# Side-chain replacements in a nanobody against a Xanthomonadales acyl-CoA thioesterase

The site on this Xanthomonadales acyl-CoA thioesterase posed a mixed chemical problem. Its strands exposed small hydrophobic side chains, while an arginine, a lysine and serine-rich loops lay close by. A binder had to cover the nonpolar surface without leaving those polar groups buried and unpaired. All structures and binding effects described here were computed, and none was measured.

Target sequence: MNDATPAHCYRMELSPRWGDLDAMNHVNNATYLRYLEEARIQWLNDQDTAWFDADNAPVLASATVNYRMPIEYPSRIAIELFALRIGTSSLTIGHRILDAGNGALHGDGHVVVVWIDRGSGKSSPLPEGIRRAAEKIARAE

Starting nanobody: QVQLQESGGGLVQPGGSLRLSCAASGTPLEFLEFGWYRQAPGKERELVASIFFPENIDYAESVEGRFTISRDNVKNTLYLQMNSLKPEDTAMYYCRDEDSDSWGQGTQVTVSS

Predicted structure:
């Protein structure tokens, strides 16, 4: 099976803050979700297009994180995002959390994001610009 | 590669009941919008019922009160419970994953005496 690194991904780097740690010098596992959220928001904001409006907005339907190696302080991490599934109204966004220097894998997983029409409660289509942005980071199966 | 397979159709007398199932794979049914559609001979395919995360359910007026859409998230299976069936419910019934625009092959429901 080909396990090639995604050719197209969005990459963001950050350094944990001292307050992110537990007593064992490990980034708290719940904080991984905050890092991943920041990466998604930065990706969305980097697109020259709106990703929500008053009537249609994304919601996070599910998040999966596998904890591979503890993140310690001080360090620098990289978060890579890639599109695993691009639906009419949903995105499945895969993620990897890596040591920025040596590439060690700290975590991986995915989230499911769904766009919703707030008035009807039904799904709504991805904004066109967001669909195009997701296609640029699509992972070949 | 979304795959949908309907089952549970058949021949039933007026006033009877049937439960249709749609087994889904390759799609997270729990979080996406799914629907049951039907197509009677010579007619356009029409929406019968839809369900969307978390609890958004709609029915066509012609079936409201008689049909119930539901899902089993563990089995990744969509259901349509059809009660008080009428001859006008005779149709091929399809499930659809709205997010991928995928359809099953359909299951025939025939209501006649």
């Amino acid at each position: 099976m080909n396990d090639a690194t995604p050719a197209h991904c969005y990459r963001m780097e950050l350094s944990p803050r001292w307050g992110d740690l537990d007593a064992m010098n490990h980034v708290n596992n719940a904080t991984y979700l905050r890092y991943l959220e920041e990466a998604r928001i930065q990706w969305l904001n980097d697109q020259d297009t709106a990703w929500f409006d008053a009537d249609n907005a994304p919601v996070l339907a599910s998040a999966t994180v596998n904890y591979r190696m503890p993140i310690e302080y001080p360090s620098r991490i990289a978060i890579e995002l890639f599109a695993l599934r691009i639906g009419t109204s949903s995105l499945t966004i895969g993620h990897r959390i890596l040591d920025a220097g040596n590439g060690a894998l700290h975590g991986d997983g995915h989230v499911v994001v769904v766009w919703i029409d707030r008035g009807s409660g039904k799904s709504s289509p991805l904004p066109e610009g967001i669909r195009r942005a997701a296609e640029k980071i699509a992972r070949a199966e | 590669q979304v795959q949908l397979q309907e089952s549970g159709g058949g021949l039933v007398q007026p006033g009877g009941s049937l439960r249709l199932s749609c087994a889904a794979s390759g799609t997270p049914l729990e979080f996406l919008e799914f629907g049951w559609y039907r197509q009677a001979p010579g007619k356009e395919r029409e929406l019968v019922a839809s369900i969307f995360f978390p609890e958004n359910i709609d029915y066509a007026e012609s079936v409201e009160g008689r049909f119930t859409i539901s899902r089993d998230n563990v089995k990744n299976t969509l259901y349509l419970q059809m009660n008080s069936l009428k001859p006008e419910d005779t149709a091929m019934y399809y499930c659809r994953d709205e997010d991928s625009d995928s359809w099953g092959q359909g299951t025939q429901v025939t209501v006649s005496s």

Residues were numbered sequentially along each chain, without an antibody numbering scheme. In the starting model, the nanobody's CDR1 and CDR2 loops lay against the target's strands and the loop bearing Lys122, and CDR3 met the target from Arg85 to Ser90. Each mutant was built on the running best and compared with it.

## p.Leu32Tyr, p.Pro54Tyr and p.Asn56Lys

At first reading, p.Leu32Tyr, p.Pro54Tyr and p.Asn56Lys together appeared to help predicted binding. In CDR1, Leu32 had only grazed the target, whereas Tyr32 hydrogen-bonded to target Arg85 and rested against Ser90, Val112 and Val114. A ring tipped with a hydroxyl plausibly suited this border between nonpolar and polar surface.

In CDR2, Lys56 kept the hydrogen bond that Asn56 had made to the target's Ser120 backbone and added contact with Ser120 and Gly121. Position 54 made no lasting contact as either residue. No replacement could be credited alone, and all three entered the running best.

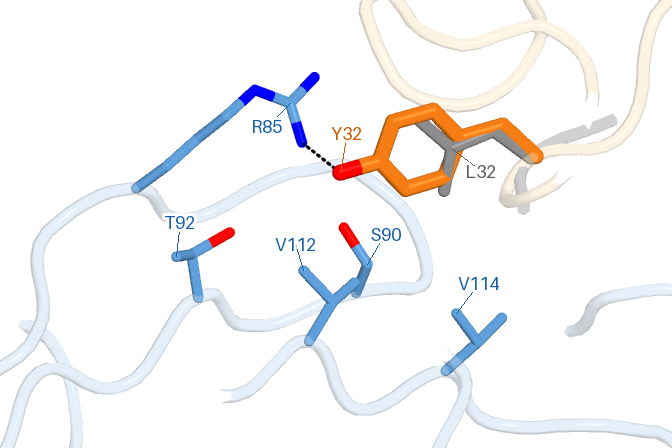
The p.Leu32Tyr site near target Arg85, Ser90, Val112 and Val114, with the old side chain gray, the new one orange and target residues blue. In every panel, a dashed line is a polar contact in that particular model; only those that persist from model to model count as bonds in the text.

## p.Phe31Asp, p.Glu33Asn and p.Phe52Tyr

The net result of p.Phe31Asp, p.Glu33Asn and p.Phe52Tyr was much poorer predicted binding, and the complex could not be modelled reliably. Binder Phe31 had covered target Ala61, Ser62 and Val112, and Phe52 had lain against Val114, Ile116, Lys122 and Ser123. Binder Glu33 had formed a salt bridge with target Lys122 and hydrogen bonds with Ser123. The mutant brought charge to a largely nonpolar patch, neutralized a partner of the lysine and added a hydroxyl to a contact ring, but these effects could not be separated.

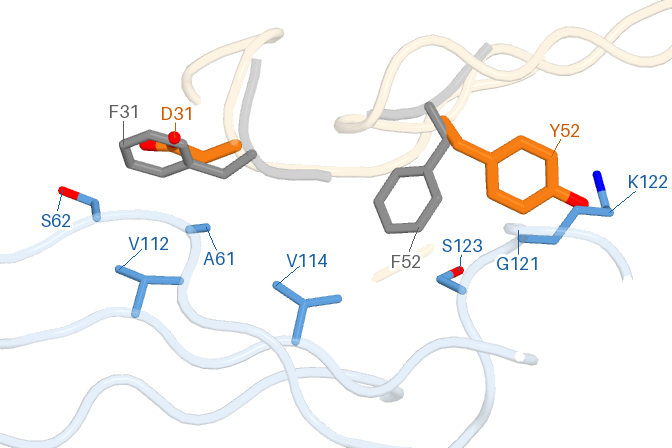
The p.Phe52Tyr and p.Phe31Asp replacements laid onto the earlier design's pose, near target Ala61, Ser62, Val112, Val114 and Lys122.

## p.Phe52Ser

With p.Phe52Ser installed, the nanobody was predicted to be a far inferior binder. Ser52 in CDR2 no longer reached target Val114 or Ile116 and merely brushed Gly121, Lys122 and Ser123. Binder Tyr32 also lost target Val114, and binder Glu33 lost a hydrogen bond to Ser123, suggesting that the ring had supported its neighbours. A salt bridge gained between binder Asp97 and target Arg85 did not compensate.

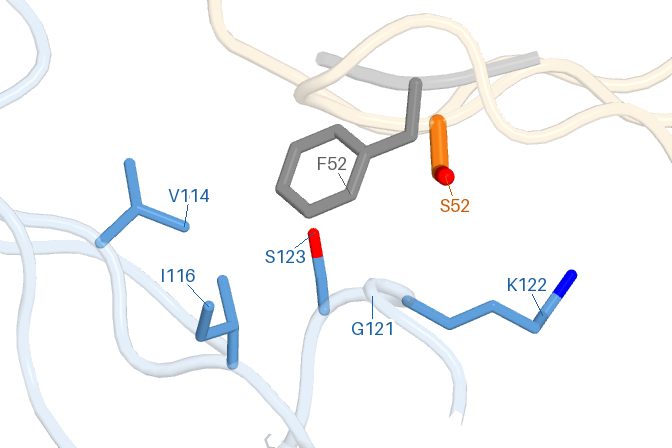
The p.Phe52Ser site with target Val114, Ile116, Gly121, Lys122 and Ser123.

## p.Phe52Thr, p.Phe53Val and p.Ser100Tyr

In silico, the affinity of the mutant carrying p.Phe52Thr, p.Phe53Val and p.Ser100Tyr fell far below that of the running best, and no dependable pose emerged. Two CDR2 rings gave way to short, branched side chains, including Phe53, which had covered target Val59, Ala61 and Val114. Ser100 in CDR3 had only skimmed target Arg85. Reduced hydrophobic coverage was a likely cause, although no replacement was isolated.

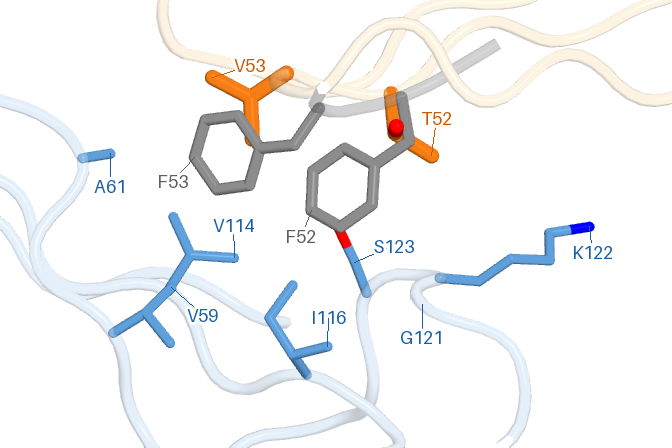
The p.Phe52Thr and p.Phe53Val sites with target Val59, Ala61, Val114, Ile116 and Lys122.

## p.Phe52Gln

Next to the running best, the p.Phe52Gln mutant was predicted to bind much worse, and its placement on the target was uncertain. Glutamine offered more reach than serine, but its flexible chain and polar amide were probably poor substitutes for a flat ring against target Val114 and Ile116.

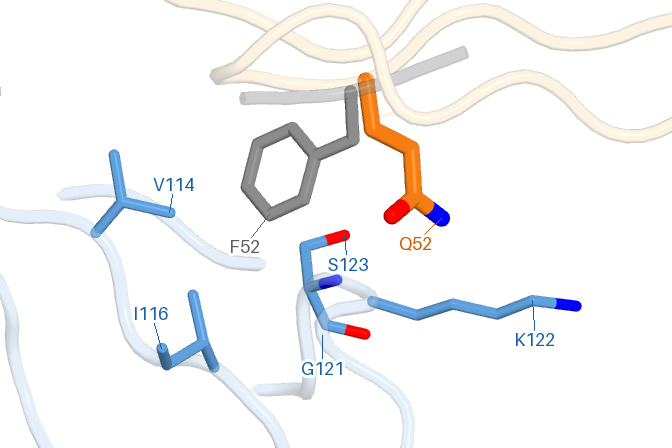
The p.Phe52Gln site with target Val114, Ile116, Lys122 and Ser123.

## p.Asp99Tyr

On initial assessment, p.Asp99Tyr appeared to hurt predicted binding severely, leaving no credible model of the complex. Asp99 in CDR3 had formed a salt bridge with target Arg85, lain against Gly87 and hydrogen-bonded to the Ser89 and Ser90 backbone and the Ser90 hydroxyl. Its own backbone had bonded to target Thr88. A bulky, neutral ring was unlikely to reproduce this network around a compact carboxylate.

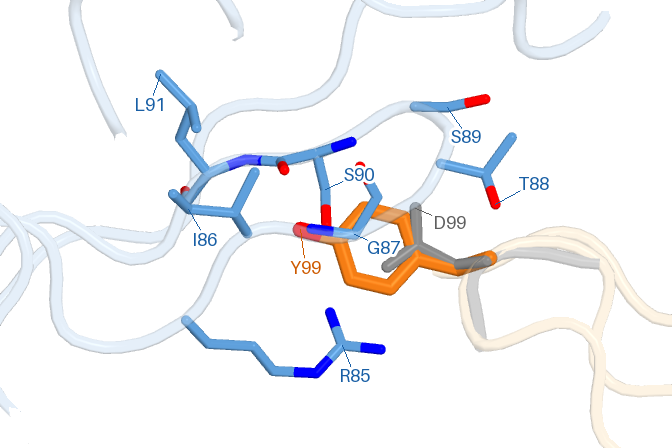
The p.Asp99Tyr replacement laid onto the earlier design's pose, near target Arg85, Gly87, Thr88, Ser89 and Ser90.

## p.Glu33Pro

The bottom line for p.Glu33Pro was much poorer predicted binding. Pro33 in CDR1 made only glancing contact with target Ser89 and Ser123, giving up the salt bridge to Lys122 and the hydrogen bonds to Ser123. Binder Ser50 also lost its bond to target Lys122, and binder Phe31 and Tyr32 lost contact with target Val112 and Val114, respectively. Despite new hydrogen bonds elsewhere, removing the carboxylate, perhaps with a change in loop shape, seemed to unsettle the surrounding interface.

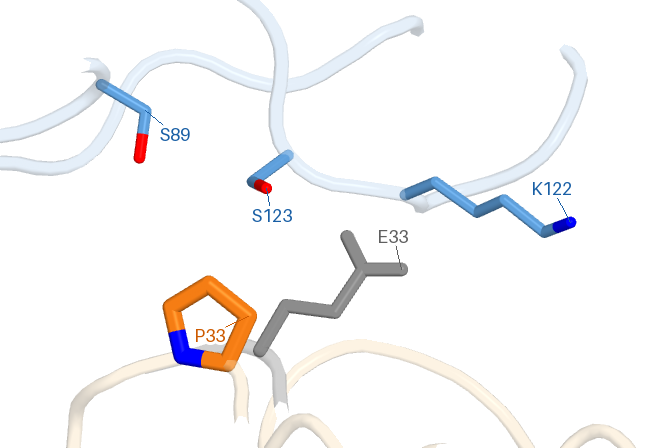
The p.Glu33Pro site with target Ser89, Lys122 and Ser123.

## p.Phe52Asn

Carrying p.Phe52Asn, the nanobody was expected to be a much weaker binder, and the model did not settle on a trustworthy pose. Asparagine was both smaller and more polar than phenylalanine, and presumably could not cover target Val114 and Ile116 while also contacting Lys122.

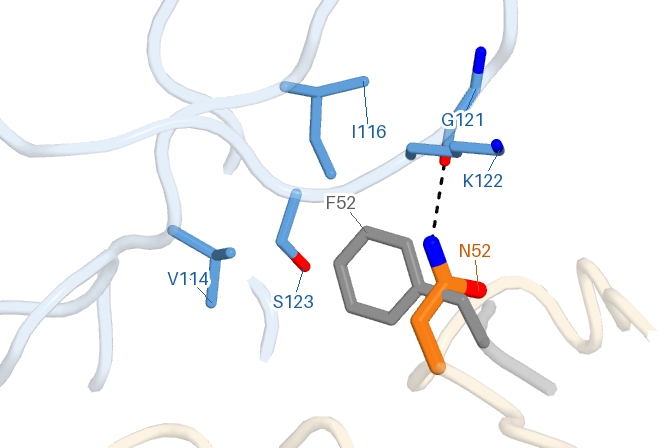
The p.Phe52Asn site with target Val114, Ile116, Lys122 and Ser123.

## p.Phe52Leu

The computed affinity of the p.Phe52Leu mutant declined sharply relative to the running best, with no reliable binding geometry. Because leucine preserved nonpolar character, hydrophobicity alone appeared insufficient here. The size and flat face of phenylalanine probably mattered for fitting between the target's strand and its Lys122 loop.

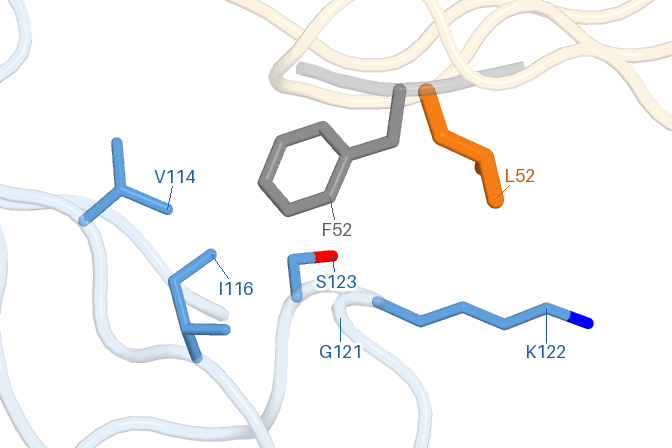
The p.Phe52Leu site with target Val114, Ile116, Gly121 and Lys122.

## p.Asp99Gly

Compared with the running best, the p.Asp99Gly mutant bound far worse in the prediction and could not be placed with confidence. Glycine added no bulk, so crowding could not explain every loss at this position. More likely, target Arg85, Ser89 and Ser90 needed the carboxylate, and added flexibility in CDR3 may have compounded its absence.

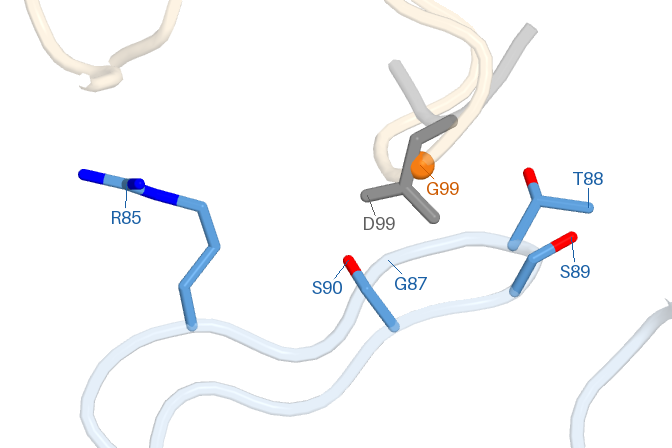
The p.Asp99Gly site with target Arg85, Gly87, Thr88, Ser89 and Ser90.

## p.Glu33His

At first reading, p.Glu33His appeared very harmful to predicted binding, and the binding mode was left unresolved. Histidine could form hydrogen bonds but offered no negative charge to target Lys122. Together with the proline result, this suggested a need for an acidic side chain able to reach both Lys122 and Ser123 of the target.

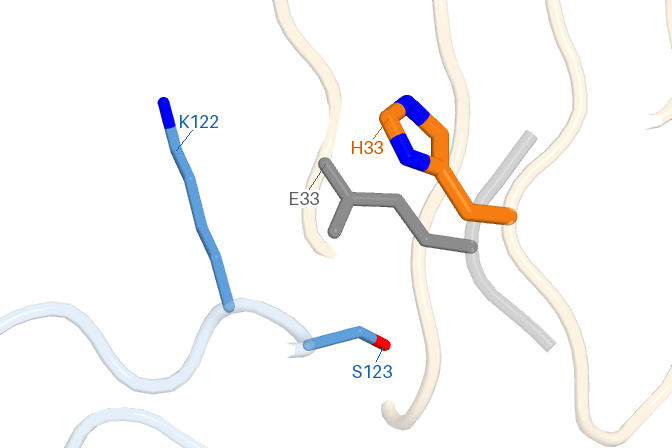
The p.Glu33His site with target Lys122 and Ser123.

## p.Asp101Glu

The net result of p.Asp101Glu was improved predicted binding. Asp101 in CDR3 had made no persistent contact, whereas Glu101 hydrogen-bonded to target Thr88. The extra methylene apparently brought the same charged group within reach of the loop already held by binder Asp99. The replacement was carried forward.

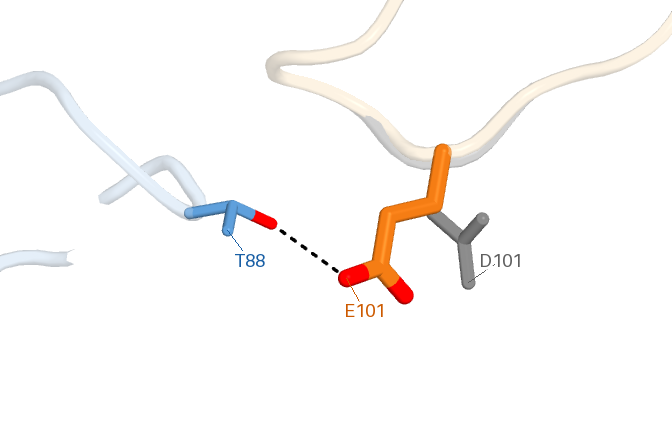
The p.Asp101Glu site with target Thr88.

## p.Glu55Asp

With p.Glu55Asp installed, the nanobody was predicted to be a roughly equivalent binder. Neither side chain at this CDR2 position engaged the target steadily, so shortening it while keeping its charge probably altered little. The running best retained Glu55.

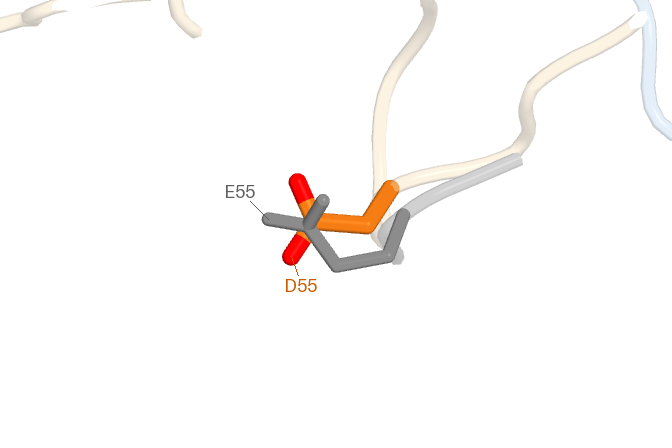
The p.Glu55Asp site, with no target residue close enough to be drawn.

## p.Glu33Asp, p.Phe52Tyr and p.Glu98Gln

In silico, combining p.Glu33Asp, p.Phe52Tyr and p.Glu98Gln lowered affinity far below that of the running best. Binder Asp33 kept a hydrogen bond to target Ser123 but lost the salt bridge to Lys122, as might be expected of a shorter acid. Binder Tyr52 touched target Lys122 but lost Val114, Ile116 and Ser123. Position 98 in CDR3 grazed target Thr88 both before and after.

Contacts elsewhere shifted, with binder Tyr54 reaching target Ile116 and binder Ser50 losing Lys122. The changes at positions 33 and 52 were the likelier causes, but their shares remained unknown.

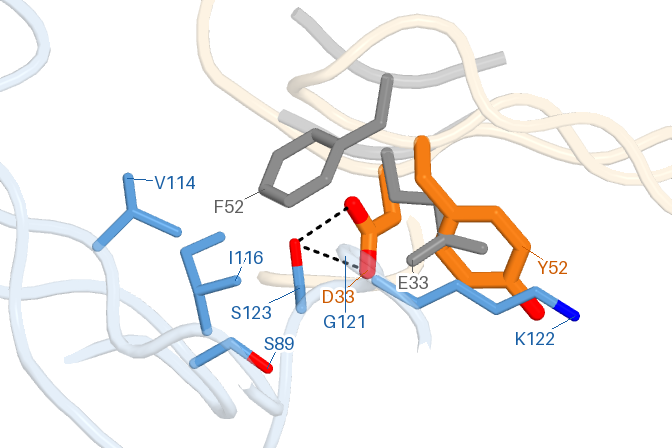
The p.Phe52Tyr and p.Glu33Asp sites with target Val114, Ile116, Lys122 and Ser123.

## p.Asp99Glu

Next to the running best, the p.Asp99Glu mutant was predicted to bind much worse. Glu99 still hydrogen-bonded to target Thr88, Ser89 and Ser90, but the salt bridge to Arg85 was gone. Binder Glu101 also lost target Thr88, and binder Phe31 lost Val112. Charge alone thus seemed insufficient, and the length of aspartate probably let it engage the arginine and the loop at once.

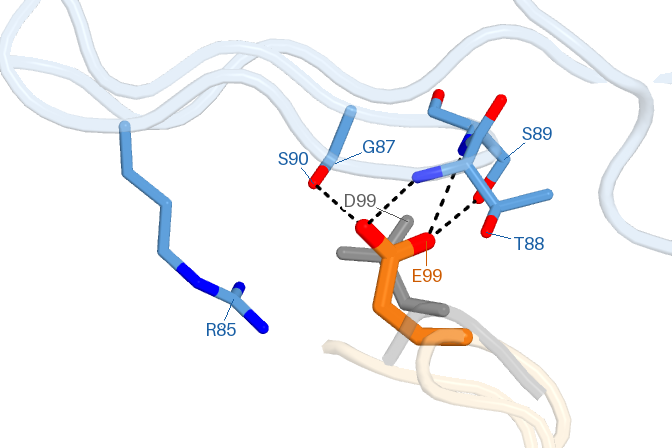
The p.Asp99Glu site with target Arg85, Gly87, Thr88, Ser89 and Ser90.

## p.Phe52His

On initial assessment, p.Phe52His appeared to weaken predicted binding greatly, and no convincing complex was obtained. Histidine kept a flat aromatic ring, but a smaller and more polar one. As with the other replacements here, the result suggested that the surface formed by target Val114, Ile116 and Lys122 favored a full-sized, nonpolar ring.

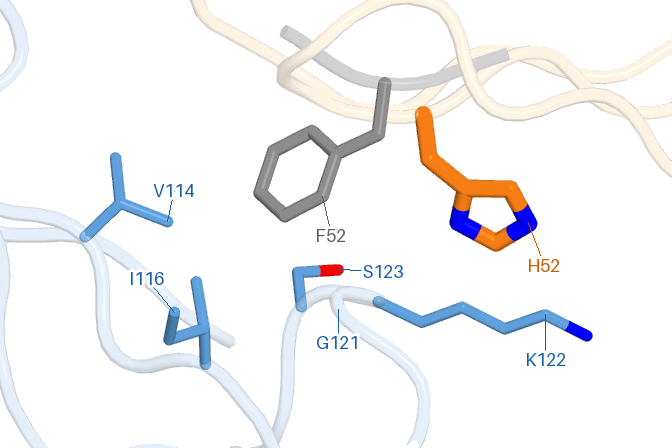
The p.Phe52His site with target Val114, Ile116, Lys122 and Ser123.

## p.Phe53Leu

The bottom line for p.Phe53Leu was improved predicted binding. In the running best, Phe53 of CDR2 had rested against target Val59 and Val114, whereas Leu53 contacted Ala61. A smaller hydrophobic side chain may have seated more easily on the strand, although the contacts alone did not explain the gain. The replacement was carried forward.

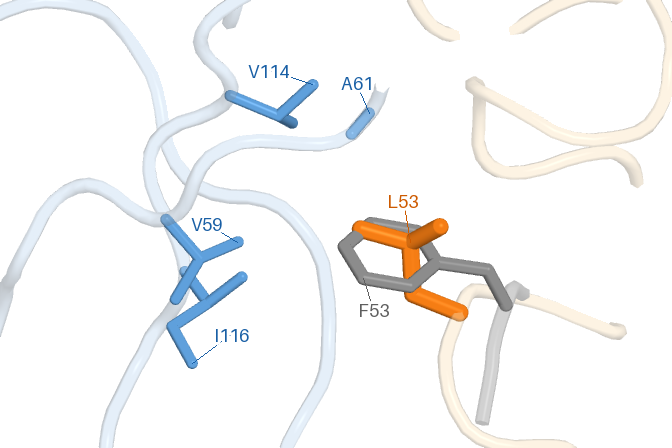
The p.Phe53Leu site with target Val59, Ala61, Val114 and Ile116.

## p.Asp99Tyr in the Leu53 and Glu101 background

With p.Asp99Tyr installed in this background, the nanobody was predicted to be a far inferior binder, again without a reliable pose. Asp99 had still held target Arg85 and the stretch from Gly87 to Ser90. The gains from binder Leu53 and Glu101 apparently could not offset disruption of that network.

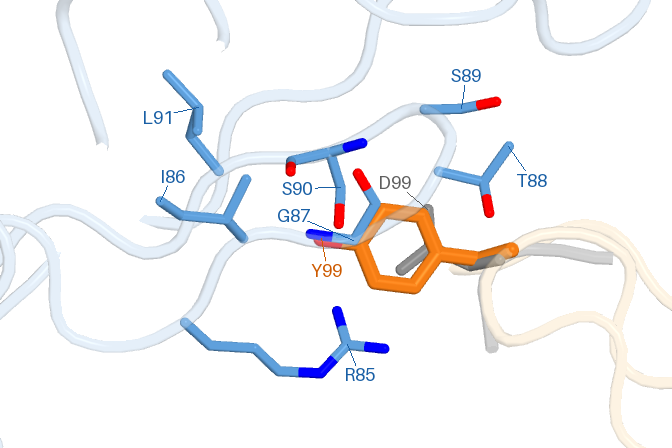
The p.Asp99Tyr replacement laid onto the earlier design's pose, beside target residues Arg85 to Leu91.

## The final design and the target's preferences

The best design overall carried p.Leu32Tyr, p.Phe53Leu, p.Pro54Tyr, p.Asn56Lys and p.Asp101Glu. It was predicted to bind far better than the starting nanobody, and its interface was modelled with confidence.

Final sequence: QVQLQESGGGLVQPGGSLRLSCAASGTPLEFYEFGWYRQAPGKERELVASIFLYEKIDYAESVEGRFTISRDNVKNTLYLQMNSLKPEDTAMYYCRDEDSESWGQGTQVTVSS

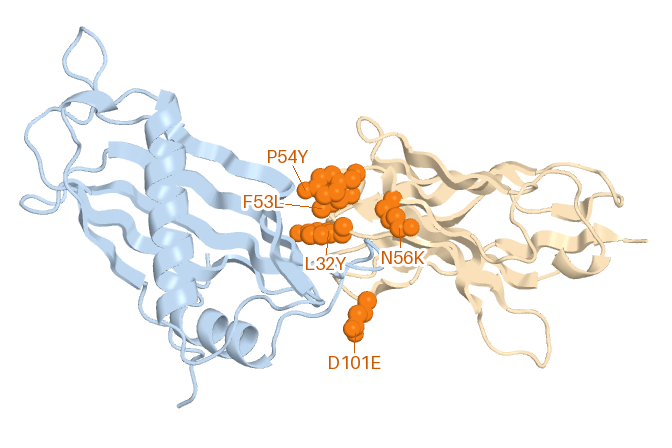
The whole final complex, with the target pale blue, the binder pale orange and side chains that differ from the start as orange spheres.

The predictions favored an interface carried by three binder residues. Phe52 supplied a large nonpolar ring against target Val114, Ile116 and Lys122. Glu33 supplied an acid long enough to join target Lys122 and Ser123, with binder Ser50 and Asp58 also holding the lysine. Asp99 supplied a short acid linking target Arg85 to the stretch from Gly87 to Ser90.

Improvements came from around these anchors. The models favored leucine at binder position 53 against target Ala61 and glutamate at 101 reaching Thr88. Tyr32, spanning target Arg85 and the strand valines, and Lys56, beside Ser120 and Gly121, were favored only as part of a set with Tyr54. Binder Phe31 covered target Ala61, Ser62 and Val112 but was never tested alone.

The predictions argued against smaller or more polar side chains at binder position 52, against removing the charge at 33 or 99, and against lengthening the acid at 99. At these anchors, even a replacement that kept the charge or the hydrophobicity could be costly, so the models favored preserving their exact shape and refining the contacts around them.